Mutating a minibinder against an AAA-ATPase

The target is an AAA-ATPase, or possibly one domain of it: MTNLPKAYNELVSLLLTEDDRVKFEWAIGAVFNGGPPNIVIIHGGAGSGKSTLLNIVRKVLMAPTRVNYAPRVVFQHDGYFETDQDTYVFAANNNPDNGFEPGAIHIFTTGDRVPVNKHYVLMEQINSEIAPVAEHCIDVYRNNDFQENNR

The starting binder is a 93-residue miniprotein: SEQFKVNVKLFIFLLEDIIKEIEEKIKEAKEEGDDPGVKLLEEMLEKVKEALEELREFEKNSGGSDSEVALSPISVAALWQVINDYLDKVPFD

This is the structural model for those sequences.
Amino acid sequence: MTNLPKAYNELVSLLLTEDDRVKFEWAIGAVFNGGPPNIVIIHGGAGSGKSTLLNIVRKVLMAPTRVNYAPRVVFQHDGYFETDQDTYVFAANNNPDNGFEPGAIHIFTTGDRVPVNKHYVLMEQINSEIAPVAEHCIDVYRNNDFQENNR
Amino acid sequence: SEQFKVNVKLFIFLLEDIIKEIEEKIKEAKEEGDDPGVKLLEEMLEKVKEALEELREFEKNSGGSDSEVALSPISVAALWQVINDYLDKVPFD
Repeated sequence: MTNLPKAYNELVSLLLTEDDRVKFEWAIGAVFNGGPPNIVIIHGGAGSGKSTLLNIVRKVLMAPTRVNYAPRVVFQHDGYFETDQDTYVFAANNNPDNGFEPGAIHIFTTGDRVPVNKHYVLMEQINSEIAPVAEHCIDVYRNNDFQENNR
Repeated sequence: SEQFKVNVKLFIFLLEDIIKEIEEKIKEAKEEGDDPGVKLLEEMLEKVKEALEELREFEKNSGGSDSEVALSPISVAALWQVINDYLDKVPFD
């Protein structure tokens, strides 16, 4: 059982609901499949795992995959700000009065805290899982006609 | 192959983003007077910048050439290790 994404599944299930996990994975799959550039905004308070989720995206995007173009991806840590229309955006927002963007994909952390030592172990273990995680996200994109037009 | 060259450009974008983040963290650590944190982050920044420079040189040399400018599997593993060392140590927000 070598390519089973156990650590990824455990960590992301702690940080996101099932519905928001599908949005998260779909957005990553869009990058790999060449879908229209999306804006993803991850909302949550301090210590809710927003940076962890952005770093998981960074890891998964480094997986060796068949990508037939060079996507532009940016990571924004202090709320969303507008970029080029050809750029995929993953943004973290901790201000409940900010962050609404029509047409963006809005994801909310559960607010559950992950103990620091567990976090480090899971993040390290994800390093050996990035290929099957990337394939899963590609499949989520292909099997879903998801669009987040409103919040 | 062309697939590998596309992956290299994505890696360059990701490293550039990580460098910006580390530079912001260094600024914050200096404002807080966290001298050990500044030293650690500056060491990480140097490693990430070296990885980015190697990757940019690879991209430049592979633009009109083939196998003799390809990154070796050892170089790819070293780049991956540097990136993951940083990503694994970023604390919760």

On the target, the site centers on a helix bearing N55, R58, K59, L61 and M62. It extends to the loop from A63 to R72, to nearby F75 and H77, and to a helical stretch from H119 to I130. The binder faces it mainly with helices 1 and 3 and its C-terminal tail. All structures and outcomes here are computed predictions, untested by experiment. Each mutant is made from, and compared with, the best binder so far, called the working design.

1. With K9R, L14I and I83L, predicted association with the target is about on par with the starting binder. R9 still rests on target A70, and L83 on target M62. I14 keeps target M62 but trades F75 for R58 and L61. These conservative swaps seem to preserve the packing without improving it, and none is kept.

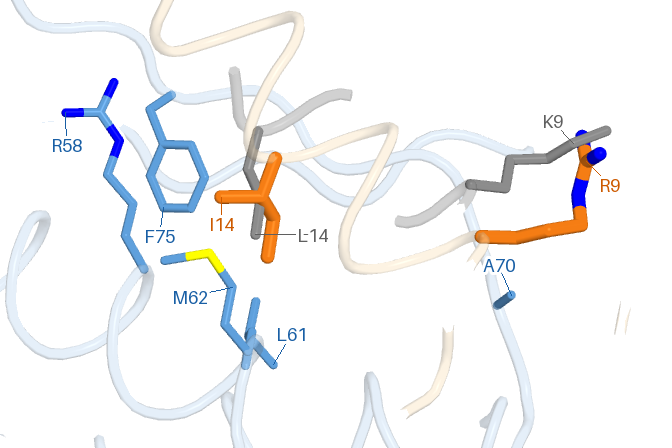
L14I and K9R near target R58, L61, M62, A70 and F75, with old side chains gray, new ones orange and target residues blue. Throughout, dashed lines are the polar contacts of just the one model drawn; the text follows the consensus of the predictions, so the two can differ.

2. The predicted effect of L87F and D93T is much weaker binding. Binder L87 lies against target N55, R58 and K59, while binder D93 forms a salt bridge with target K50 and hydrogen bonds to the surrounding backbone. Phenylalanine adds bulk and threonine removes the charge. Either could matter, but the mutant has no reliable placement to inspect.

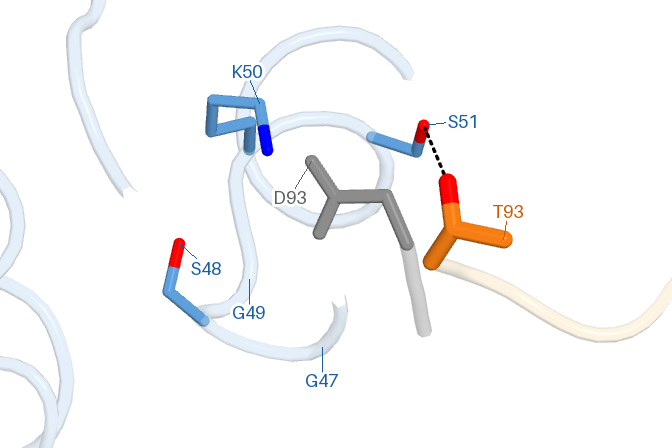
D93T beside target G47 through S51.

3. The V6T, W80M, L87F variant is predicted to be a far weaker binder, again without a dependable pose. Binder V6 has no steady contact, but W80 spans target K59, M62 and I130, a surface methionine may cover poorly. L87F appears in both this mutant and the last, making it a suspect, though it is never tested alone.

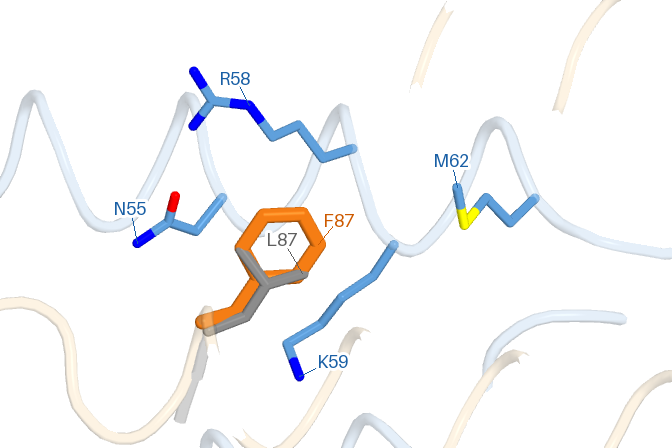
L87F with target N55, R58, K59 and M62.

4. For the binder carrying E21Q and F92D, modelled association is strongly disfavored, and no convincing complex emerges. Binder E21 pairs with target R58 and hydrogen-bonds to H77; glutamine can hydrogen-bond but cannot form the salt bridge. Aspartate at 92 puts a charge where a ring lay against target V114 and H119. Both changes are plausible costs.

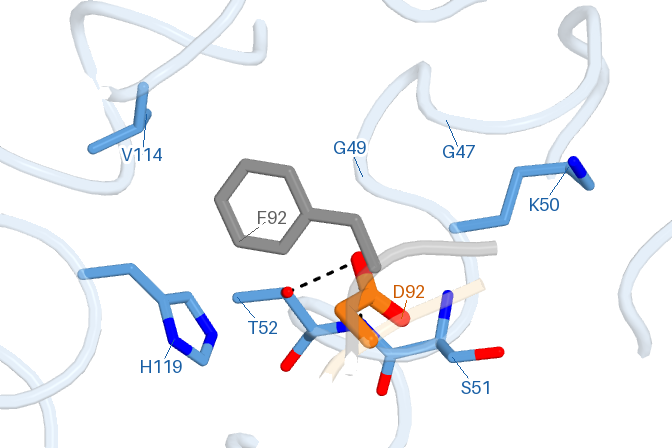
F92D near target K50, S51, V114 and H119.

5. F4P, V76L and F92L together are expected to strengthen binding. Binder F4 has no steady contact, whereas P4 settles against target P64 and T65. Next to it, binder K5 gains a backbone-to-backbone hydrogen bond with target T65, and binder V6 meets target P64. Proline may help by restricting the N-terminal loop, although its share cannot be separated. L92 keeps target H119 but loses V114, and position 76 stays out of the interface. This mutant becomes the working design.

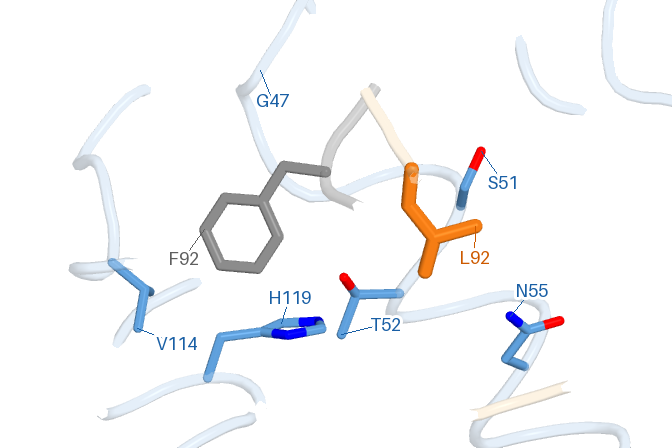
F92L near target S51, N55, V114 and H119.

6. The L14W, E21D variant is a much weaker binder in the prediction, with no trustworthy pose. Binder L14 sits in a hydrophobic patch of target L61, M62 and F75, where tryptophan may be too large. Aspartate retains the charge at 21 but is one carbon shorter, perhaps too short to reach target R58 and H77.

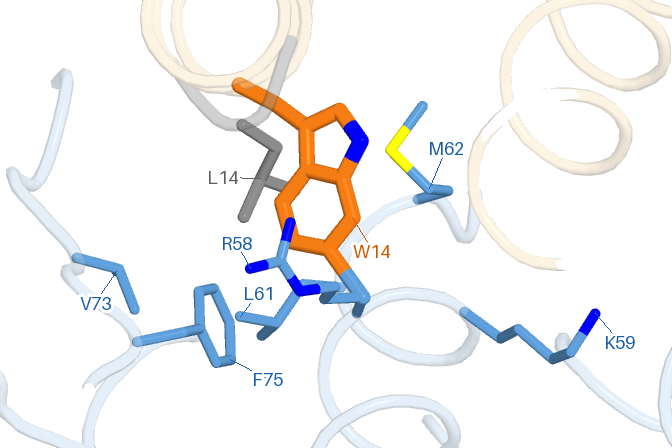
L14W among target R58, L61, M62, V73 and F75.

7. With F13Y and V48L, computed association is favored over the working design. Y13 lies on target A70, P71 and R72 just as F13 does, and position 48, in helix 2, has no steady target contact before or after. Binder I18 picks up target R58, but the contacts do not clearly explain the gain. Both mutations are carried forward.

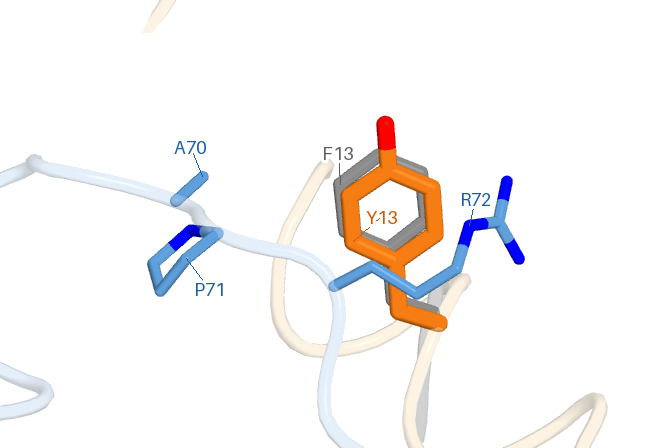
F13Y against target A70, P71 and R72.

8. E2Q, L87R and L92M are predicted to weaken binding greatly, and the mutant's placement is uncertain. Binder E2 only grazes target R66, and L92 rests on target H119. Binder L87 packs against target N55 and R58, so arginine there would bring positive charge close to R58 and K59. Repulsion is a reasonable guess, though poor fit could also contribute.

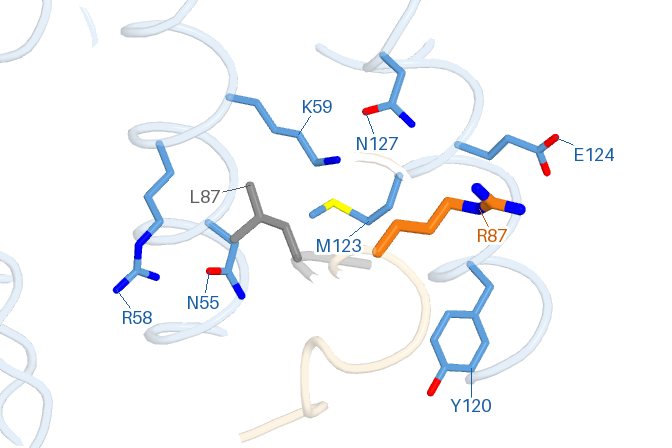
L87R near target N55, R58, K59 and M123.

9. The N7Y, E21R, D88S variant is predicted to bind far more weakly. It also docks differently. Y7 loses the asparagine's hydrogen bonds to the backbone of target N68 and Y69, and R21 loses target R58 and H77. S88 touches target N55 and hydrogen-bonds to K59, but the salt bridge to K59 is gone. Removing two acids and adding a base probably suits this positive surface badly.

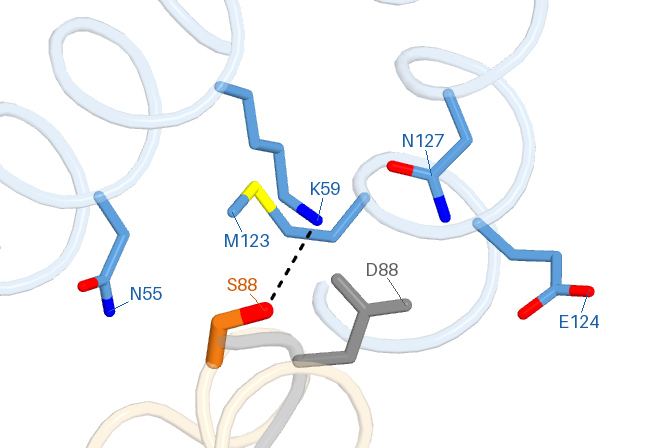
D88S near target N55, K59, M123 and N127.

10. For the binder carrying V6Q and D66A, predicted association improves on the working design. Position 6 exchanges packing on target P64 for a hydrogen bond to the backbone of target M62, which may help secure the N-terminal loop. Binder position 66 has no steady contact in either form, though an indirect contribution remains possible. The working design takes both mutations.

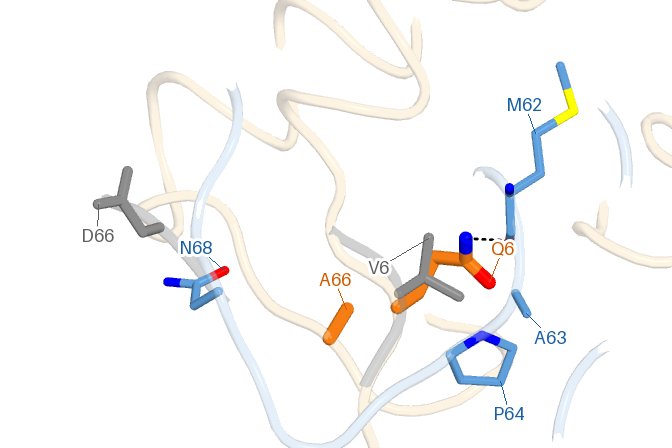
V6Q and D66A, with target M62, A63, P64 and N68.

11. The expected effect of F11K, L14K and L87H is weaker binding. The pose changes, and neither lysine holds a steady contact, whereas binder F11 and L14 both cover target M62, with L14 also reaching L61 and F75. H87 keeps a backbone hydrogen bond to target N55 but loses leucine's packing. Charged side chains are likely a poor match for the hydrophobic patch.

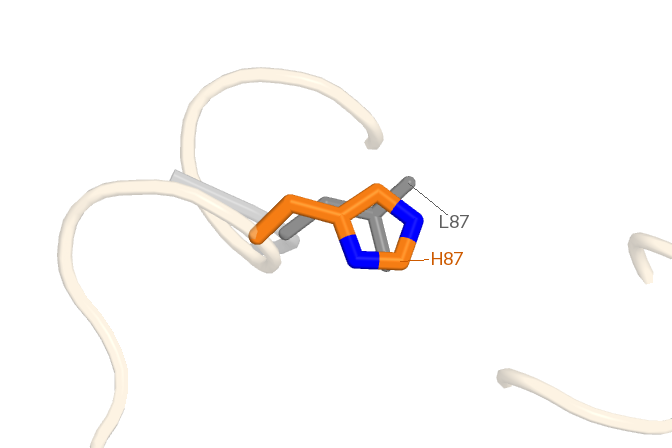
L87H with the old binder laid onto the new pose, where no target residue is close enough to draw.

12. The P91D, L92Q variant is essentially no different from the working design in predicted binding. D91 touches target S51 as proline does. Binder L92 has by now no steady contact, and Q92 makes none either. This part of the tail appears to tolerate polar residues, but the working design stays unchanged.

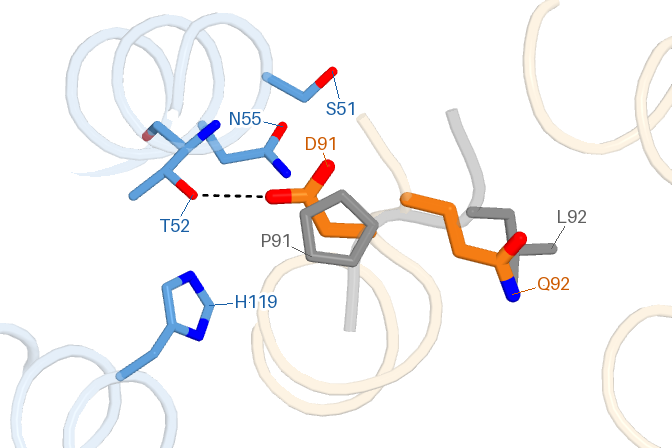
P91D and L92Q near target S51, T52, N55 and H119.

13. With K5I and I18M, modelled association is heavily disfavored. M18 keeps target R58 and adds M62, and binder D93 gains a salt bridge to target K50. However, position 5 loses its backbone hydrogen bond to target T65, and binder E16 loses its salt bridge to target R72. Isoleucine may alter the loop's shape, a reminder that side chains can influence backbone contacts.

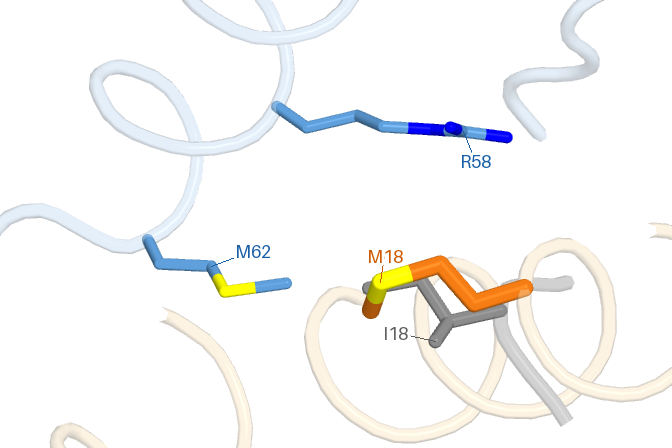
I18M beside target R58 and M62.

14. Q6N, L10H and L87M are expected to make binding much weaker. The shorter N6 loses the hydrogen bond to target M62 and only brushes target A70. Binder N7 lets go of target Y69, and binder E16 of target R72. H10 adds target P71 and M87 adds target K59, but this extra packing apparently fails to offset the lost polar contacts.

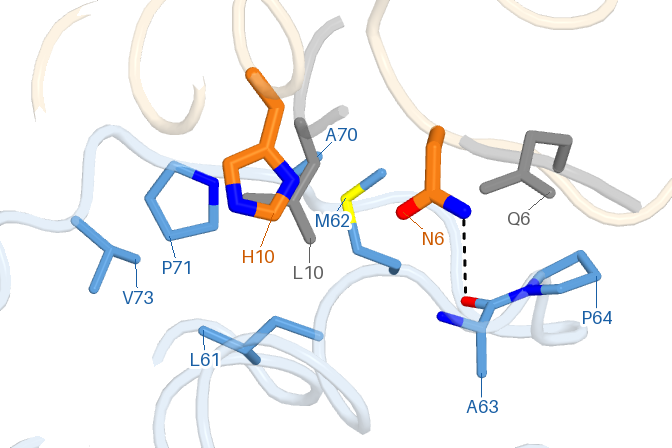
L10H and Q6N near target L61 through P64, A70 and P71.

15. The Q6W, Y13D, D88Y variant is computed to be a far weaker binder. W6 spreads over target M62, A63 and P64 without glutamine's hydrogen bond. D13 gives up the ring's packing on target A70, P71 and R72. Y88 moves to target Y120 and E124, abandoning the salt bridge with K59, and binder E16 again loses target R72. Any of these losses could contribute.

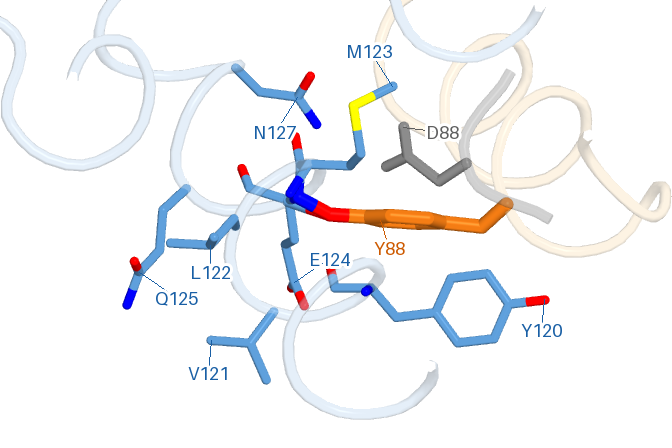
D88Y beside target Y120, M123, E124 and N127.

The best design overall is mutant 10, which carries F4P, V6Q, F13Y, V48L, D66A, V76L and F92L. It has a confidently modelled interface and is predicted to bind far better than the starting binder: SEQPKQNVKLFIYLLEDIIKEIEEKIKEAKEEGDDPGVKLLEEMLEKLKEALEELREFEKNSGGSASEVALSPISLAALWQVINDYLDKVPLD

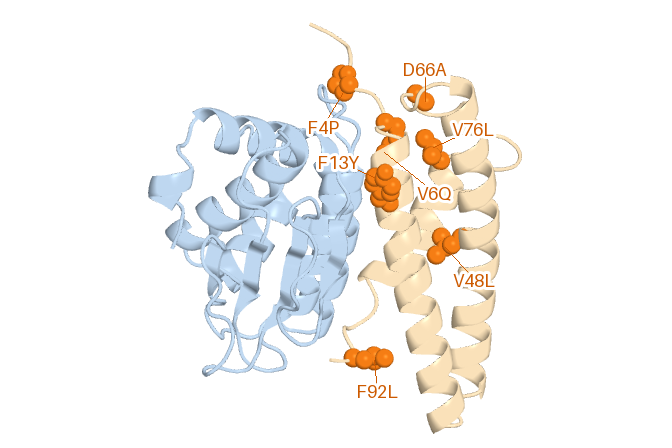
The final complex, with the target pale blue, the binder pale orange and side chains that differ from the start as orange spheres.

Because every mutant combines changes, preferences at single positions are inferences. The predictions favor hydrophobic binder residues at 11, 14, 80 and 83 around target M62, an aromatic ring at 13 on the target's A70 to R72 loop, and leucine at 87 against target N55 and R58. They favor acids facing the target's bases: binder E16 for R72, D17 and E21 for R58, and D88 for K59. They also favor an N-terminal loop with P4, K5, Q6 and N7, which packs on the target and hydrogen-bonds to its backbone. Binder positions 91 and 92 look more forgiving in the final design. The changes to avoid, on these predictions, are charge or much extra bulk at 14, replacement of L87 or W80, loss of the ring at 13, shortening or removal of the acid at 21, removal of the acid at 88, and extra packing gained at the cost of hydrogen bonds and salt bridges.